User: A leucine sits almost at the C-terminal tip of my target, a gliding motility protein from Bacteroidota. How does this minibinder meet it?

Target: MKRWFTLLTFVSATFLAGAQKITSNNPVNNDADAKKILDAVSAKFKTYKTPQASFTYVIENAQGKALSTKKGTVTMKGTKYRVTIPGMEIFSDGKTSWNLDKSANEVTVKDVDGSGAEMTPQKLFTNFYDKDFLYKLNGEKKVGSKTIQEIELTPNNKTRPYHKVYVWVDKASSTIYSAKILEKSGNRYSYTINTFKPAASVADADFVFDKKKYPGVEVVDLR

Starting binder: MKIKPNIPASAYEVGNYMVYTVAKDENLIIMNKRKGGKVKDMDELTIPLSELLKGDVTIPDGYFPKTDKRFRIEVLSEDKDGTLSALAETYEL

Predicted structure:
């Protein structure tokens, strides 16, 4: 079964705030050092008006064997975003999202969740961790000349399709270096930021699907 | 009792098919379309949201005659105002 549309669906479809706490012997309070690091990342990201990043996205099985490796870009402006991966493009103007499958020449259209519970690219960099996760600082390591801090996040809601998220932060710059999501099914998704532009040259039209550019596209409107 | 869904629209792949879920008019609508196929040729199943209050709903194997994969919906929570949150996913036995 191929779940390549699942990347956005997991981000956009699965989160509602405050449903359930993580169980058992986990600490009831979040790690203050981890919070400080994540808050600094969020504060830094909020200074960017049109950030653009390129990334490498790796799907691994439970044993750590790479099943798929893809490169993509994400561009953001306010609540607007555009994600490009081979065979797929995702557009959002903050109100509507379009998920284009180029190989099938079809686009799926839906409303963006107004509650703010959906995981968007912007939310991943800013405030996804607040209230929805138990998080802790696991430590630091050197990667080349960089000091990388590892933060472990456990979702409070046990019904999420994943049970763990790791975020690696460049200490000196307060920017995300990479992230990893561990699915309950055993698959793991790794994202590594390759390049970053704080101010990309973009227009609002870049965040809206234009049907004229895709003759014969089948539109699946879920609104 | 009135059910006001907070079930985001979703789309996911099952073999050569796309499966869509939409909450509308107090129903969960599940649609099955062959990749590259036409919207007018979709198969459709309607599940009243009142059935979701009884617990998780599992779509039986073989319900979508173009795929043998299983499909289920998990109700994640119900708020005090009657709002339901649900997750739809595929699985294999």
């Amino acid at each position: 079964m191929k779940r390549w549309f699942t990347l956005l669906t997991f981000v956009s479809a699965t989160f509602l705030a405050g449903a359930q706490k993580i169980t058992s012997n986990n600490p009831v309070n979040n790690d203050a050092d981890a919070k400080k690091i994540l808050d600094a990342v969020s504060a830094k990201f909020k200074t960017y008006k049109t950030p653009q990043a390129s990334f490498t996205y790796v799907i691994e099985n439970a044993q750590g064997k790479a099943l798929s490796t893809k490169k993509g870009t994400v561009t953001m402006k306010g609540t607007k975003y555009r994600v490009t991966i081979p065979g797929m493009e995702i557009f959002s103007d903050g109100k509507t999202s379009w998920n284009l499958d180029k190989s099938a020449n079809e686009v799926t259209v839906k409303d963006v969740d107004g509650s703010g519970a959906e995981m968007t690219p912007q939310k991943l960099f800013t405030n996804f961790y607040d209230k929805d996760f138990l998080y802790k600082l696991n430590g630091e390591k050197k990667v080349g000349s960089k000091t990388i801090q590892e933060i472990e996040l456990t979702p409070n809601n046990k019904t999420r399709p994943y049970h763990k998220v790791y975020v690696w932060v460049d200490k000196a710059s307060s920017t995300i270096y990479s992230a990893k999501i561990l699915e309950k099914s055993g698959n793991r998704y790794s994202y590594t930021i390759n390049t970053f532009k704080p101010a990309a040259s973009v227009a609002d039209a870049d965040f809206v699907f234009d049907k004229k550019k895709y003759p014969g596209v089948e539109v699946v409107d879920l609104r | 009792m009135k059910i006001k869904p907070n079930i985001p629209a979703s789309a996911y792949e099952v073999g050569n098919y796309m499966v869509y879920t939409v909450a509308k008019d107090e129903n969960l609508i599940i649609m099955n379309k062959r990749k590259g196929g036409k919207v007018k040729d979709m198969d459709e199943l309607t599940i009243p949201l009142s059935e979701l209050l009884k617990g998780d709903v599992t779509i039986p194997d073989g319900y979508f005659p173009k795929t043998d994969k299983r499909f289920r919906i998990e109700v994640l929570s119900e708020d005090k105002d009657g709002t339901l949150s649900a997750l739809a996913e595929t699985y294999e036995l």

Advisor: Binder A9, Y20 and V22 gather around that leucine, target L222. Binder K33, K35 and K38 form salt bridges with target E106, D101 and E218, respectively. Every structure and binding outcome here is computed, not measured.

User: Taking each step from the running best, what do the binder replacements Y to K at position 12 and T to S at position 46 do?

Advisor: They are predicted to diminish binding greatly, so the start remains the running best. Neither original residue, in strands 1 and 4, holds a steady target contact, and the variant cannot be placed confidently, leaving the loss unexplained.

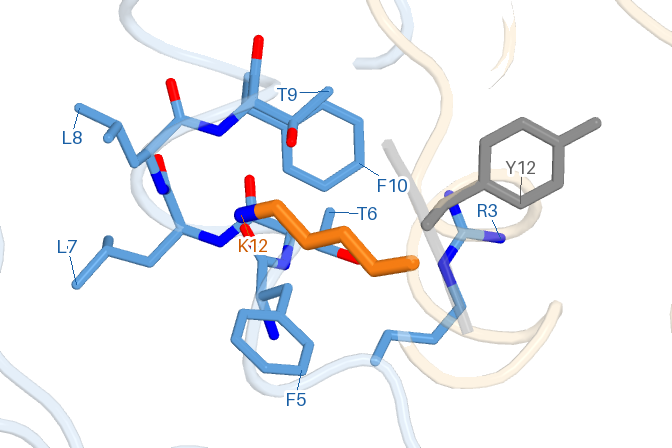
Y to K at position 12, overlaid on the earlier pose near target R3 and F5, with the old side chain gray, the new orange and target residues blue. These views use one predicted model apiece and draw its polar contacts as dashes; the discussion ignores those that don't recur across predictions.

User: And M to L at position 18 with K to N at position 35?

Advisor: This pair is predicted to impair binding severely. No reliable pose emerges. Binder M18 in strand 2 only grazes target E106, while loop residue K35 pairs with target D101. Neutral asparagine cannot keep that salt bridge, which may contribute.

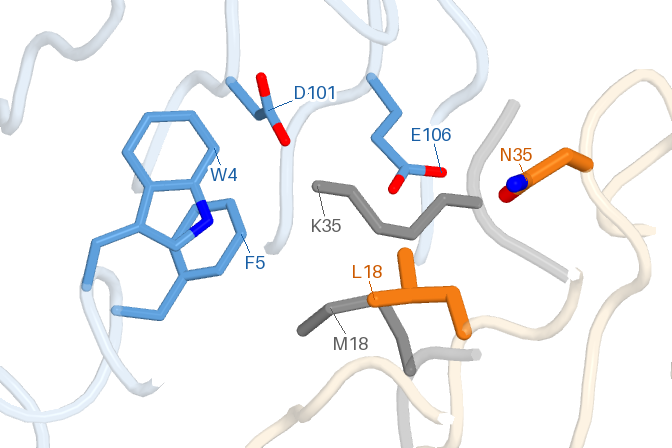
M to L at position 18 and K to N at position 35, overlaid on the earlier pose near target D101 and E106.

User: What about Y to F at position 20 and V to I at position 22?

Advisor: Predicted binding falls sharply, and the pose becomes uncertain. Both original strand 2 residues touch target L222, with binder Y20 also covering target T108 and V220. Losing the hydroxyl or adding bulk beside it might upset that fit.

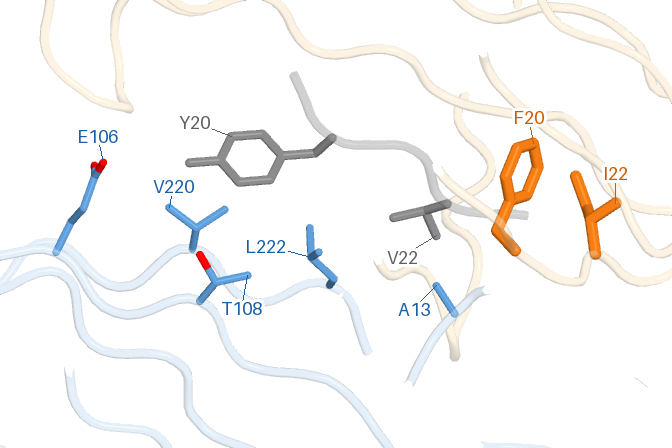
Y to F at position 20 and V to I at position 22, overlaid on the earlier pose near target T108, V220 and L222.

User: A to P at position 9 with V to L at position 39?

Advisor: These loop replacements are predicted to diminish binding greatly. Proline keeps the packing but, lacking an amide hydrogen, loses the backbone hydrogen bond to target K110. Leucine retains valine's contacts with target E218 and V220, yet the pose shifts and binder K38 stops resting against E218. Either change could be responsible.

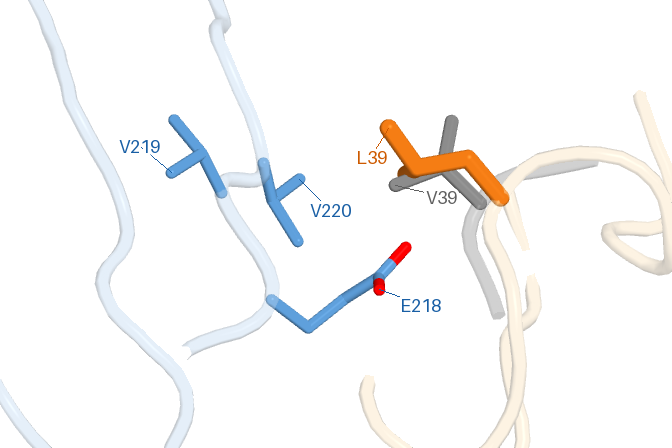
V to L at position 39, with target E218, V219 and V220.

User: Suppose V to L at position 39 comes with E to D at position 13.

Advisor: That is also predicted to impair binding severely. Binder E13 in strand 1 originally lies against target K2, but without a dependable pose, the new contacts are unknown.

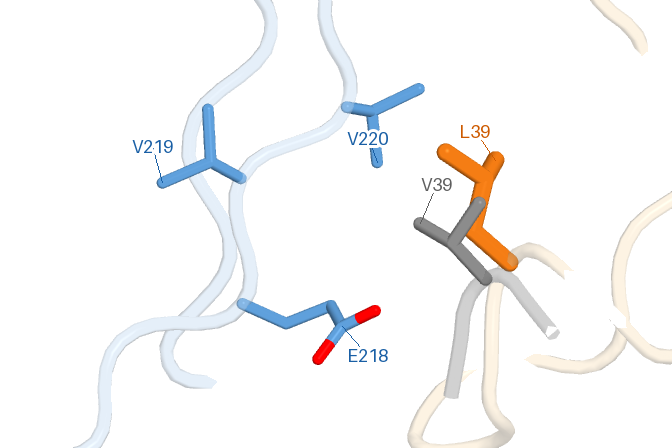
V to L at position 39, beside target E218 and V220.

User: How do N to M at position 6 and V to M at position 22 fare?

Advisor: A large drop in binding is predicted. Loop position 6 still has no steady partner, and binder M22 still meets target L222, though in a different pose. Flexible methionine may brace the strand less well than branched valine.

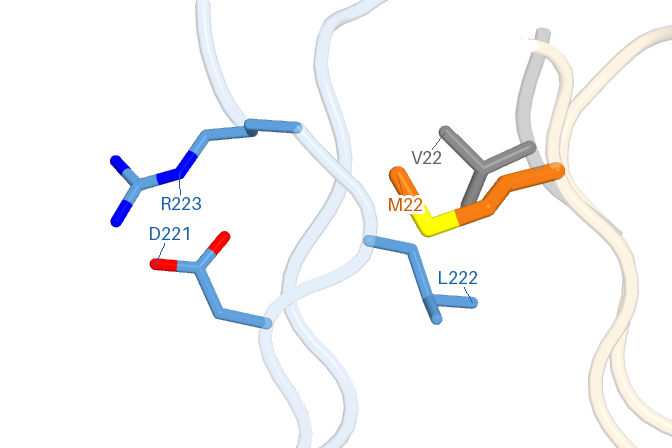
V to M at position 22, with target D221, L222 and R223.

User: E to V at position 13 plus Y to F at position 20?

Advisor: They are predicted to diminish binding sharply. The binder finds no convincing placement. This again suggests that its Y20 hydroxyl matters, although the accompanying replacement prevents a firm conclusion.

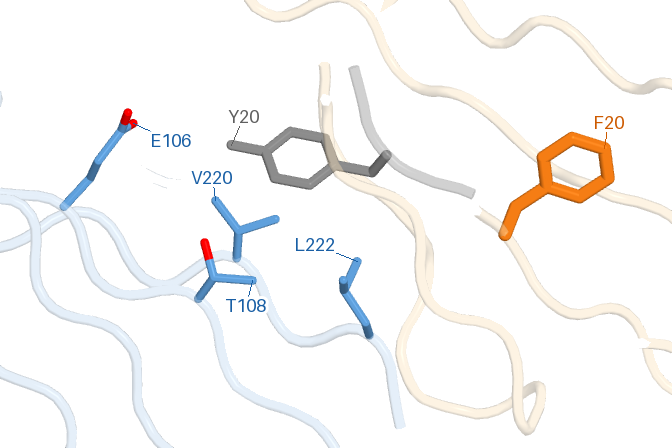
Y to F at position 20, overlaid on the earlier pose near target T108, V220 and L222.

User: What follows from N to L at position 6 and S to V at position 85?

Advisor: Predicted binding is essentially unchanged, so neither is kept. Binder L6 brushes target D113, S115 and A117, while V85 in strand 8 has no steady partner. The shifted pose also brings binder E13 near the similarly charged target D101.

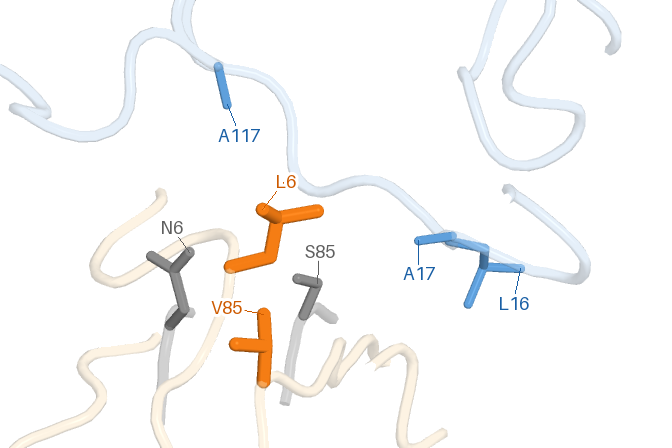
N to L at position 6 and S to V at position 85, with target L16, A17 and A117.

User: And E to N at position 13 with V to L at position 39?

Advisor: This step is predicted to impair binding greatly. Position 13 loses target K2. Binder L39 keeps the backbone bond to target E218, but neighboring K38 loses both its packing and its salt bridge there. Since every pairing with L39 so far fares badly, the larger side chain may displace this loop.

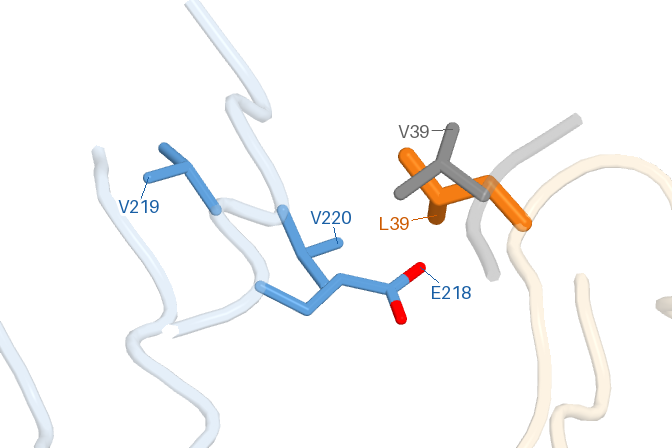
V to L at position 39, near target E218, V219 and V220.

User: N to V at position 6 with Y to H at position 20?

Advisor: Binding is predicted to diminish steeply, with no trustworthy pose. Smaller, more polar histidine may cover target V220 and L222 less well than tyrosine.

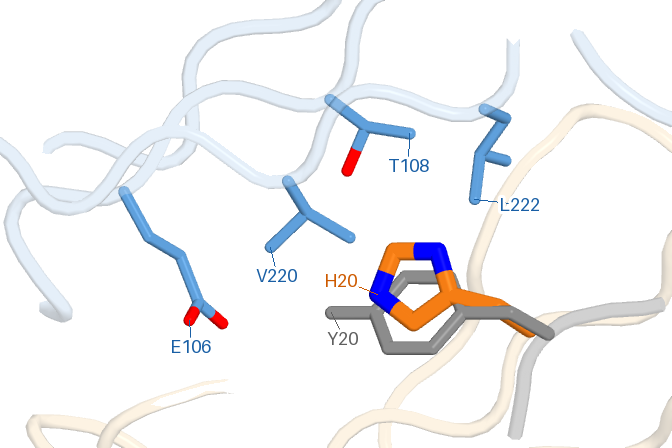
Y to H at position 20, overlaid on the earlier pose near target T108, V220 and L222.

User: What about E to D at position 13 and E to L at position 92?

Advisor: They are predicted to impair binding, though less drastically. The pose shifts, the shorter aspartate loses target K2, and position 92 in strand 8 gives up a faint contact with target M1.

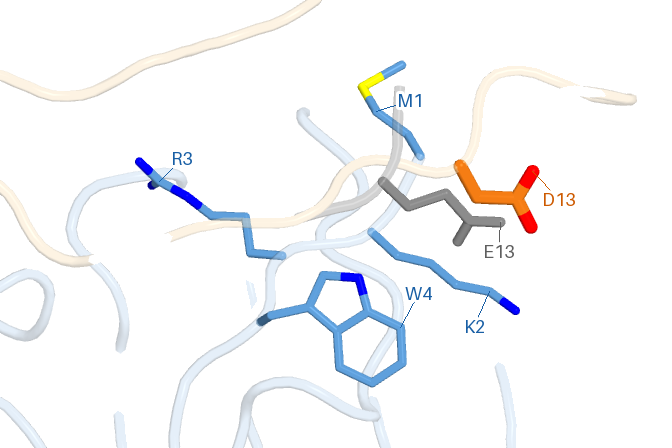
E to D at position 13, with target M1, K2 and R3.

User: S to L at position 77 and S to Y at position 85?

Advisor: Predicted binding stays about level, and the start remains the running best. In a different pose, binder L77 in strand 7 merely skims target W4 and binder Y85 finds no steady partner, so the added bulk buys little contact.

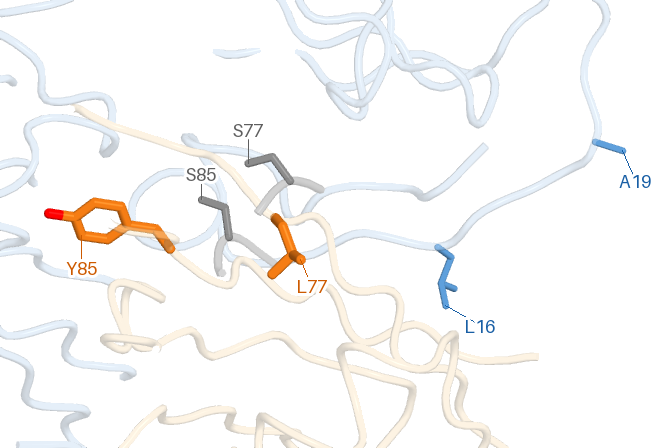
S to L at position 77 and S to Y at position 85, with target L16 and A19.

User: How about P to T at position 5 with T to S at position 46?

Advisor: This pair is predicted to improve binding, and both enter the running best. Neither position contacts the target steadily, before or after, so contacts do not explain the gain. The pose shifts, perhaps because removing proline relaxes the loop at position 5.

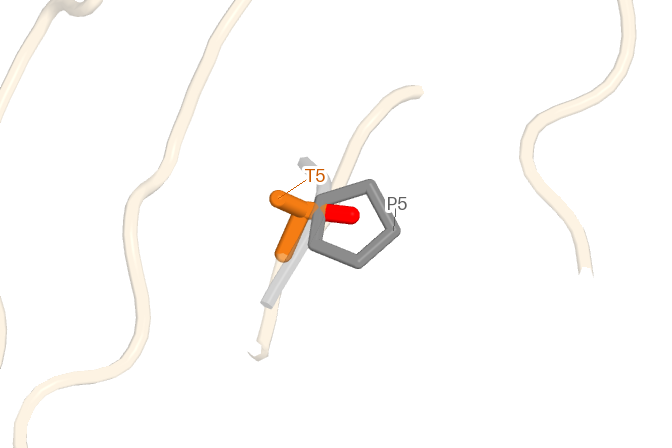
P to T at position 5, with no target residue close enough to draw.

User: And D to Q at position 79 with T to V at position 83?

Advisor: Together they are predicted to boost binding greatly, and both are carried forward. These positions in strands 7 and 8 have no steady target contact in either form. However, the pose shifts: binder D56 gains a salt bridge to target K158, binder S77 a backbone hydrogen bond to the same lysine, and binder E78 packing against target N157. The benefit seems indirect, possibly through how the strands settle.

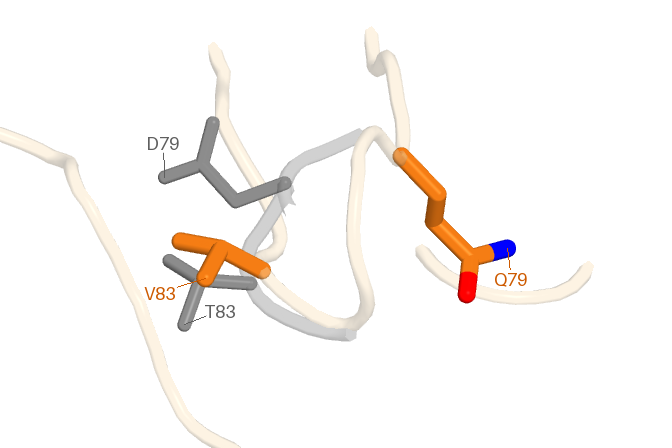
D to Q at position 79 and T to V at position 83, with the old binder overlaid on the new pose and no target residue near enough to draw.

User: E to R at position 78 with L to E at position 87?

Advisor: Against the new running best, they are predicted to diminish binding. Binder E87 in strand 8 keeps leucine's packing on target T159 and P161 and adds a salt bridge to target R3. But binder positions 56, 77 and 78 all lose their bonds to target K158, whose positive charge may repel the arginine.

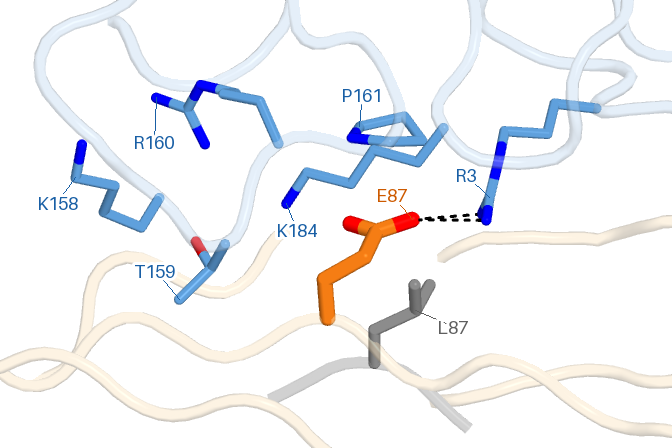
L to E at position 87, with target R3, T159 and P161.

User: Y to F at position 20 with E to P at position 78?

Advisor: A severe loss of binding is predicted, and no pose is credible. Besides the missing tyrosine hydroxyl, proline removes the glutamate that bonds to the backbone of target K158 and may distort strand 7.

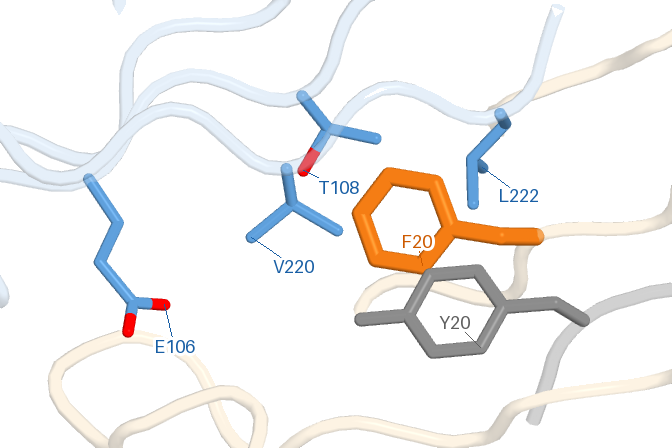
Y to F at position 20, with target T108, V220 and L222.

User: D to E at position 56 with L to K at position 87?

Advisor: These are predicted to impair binding greatly. Despite keeping its charge, loop position 56 loses the salt bridge to target K158. Binder K87 still lies against target T159 and P161, and binder S85 gains a hydrogen bond to target N157, but binder S77 loses its backbone bond and E78 its packing on N157. The acid's length may matter, or lysine may suit this basic target loop poorly.

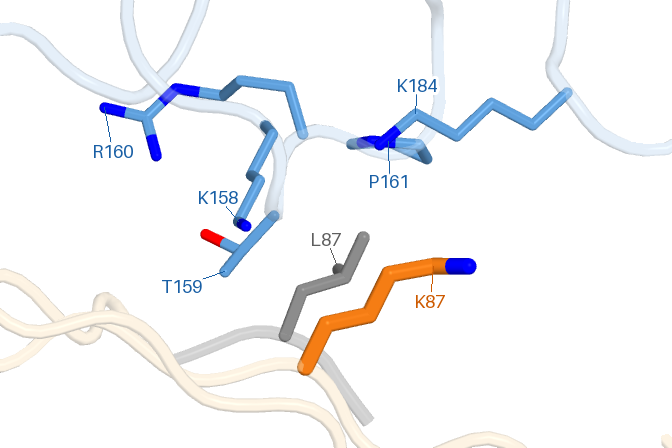
L to K at position 87, with target K158, T159, R160 and P161.

User: Which design comes out best overall?

Advisor: The one carrying T5, S46, Q79 and V83, which is predicted to bind far better than the start, with a confidently modelled interface.

Final binder: MKIKTNIPASAYEVGNYMVYTVAKDENLIIMNKRKGGKVKDMDELSIPLSELLKGDVTIPDGYFPKTDKRFRIEVLSEQKDGVLSALAETYEL

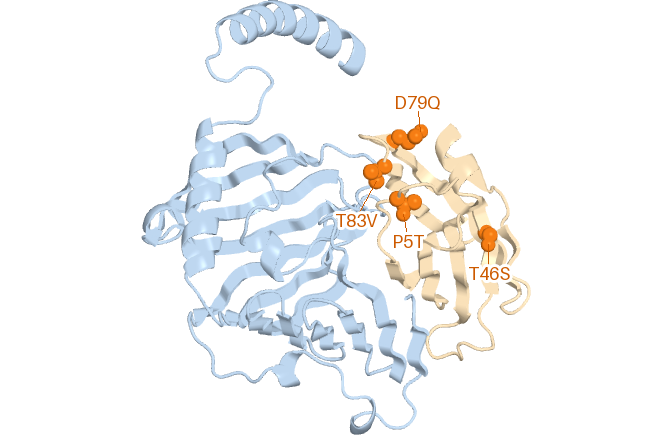
The whole final complex, with the target pale blue, the binder pale orange and side chains that differ from the start as orange spheres.

User: What does this target want from a binder?

Advisor: The predictions favor small A9, aromatic Y20 and compact V22 around target L222, with backbone hydrogen bonds from binder A9 and V39 to target K110 and E218. Positive binder K33 and K38 complement target E106 and E218. The target loop from N157 to P161 is best met by acidic D56 and E78, the backbone of S77 and hydrophobic L87.

Because replacements come in pairs, individual effects remain inferences. Still, the predictions argue against altering Y20, enlarging V22 or V39, placing proline at 9 or 78, lengthening D56, or bringing positive charge toward target K158. They favor preserving the contacting side chains while adjusting residues outside the interface that may help position them.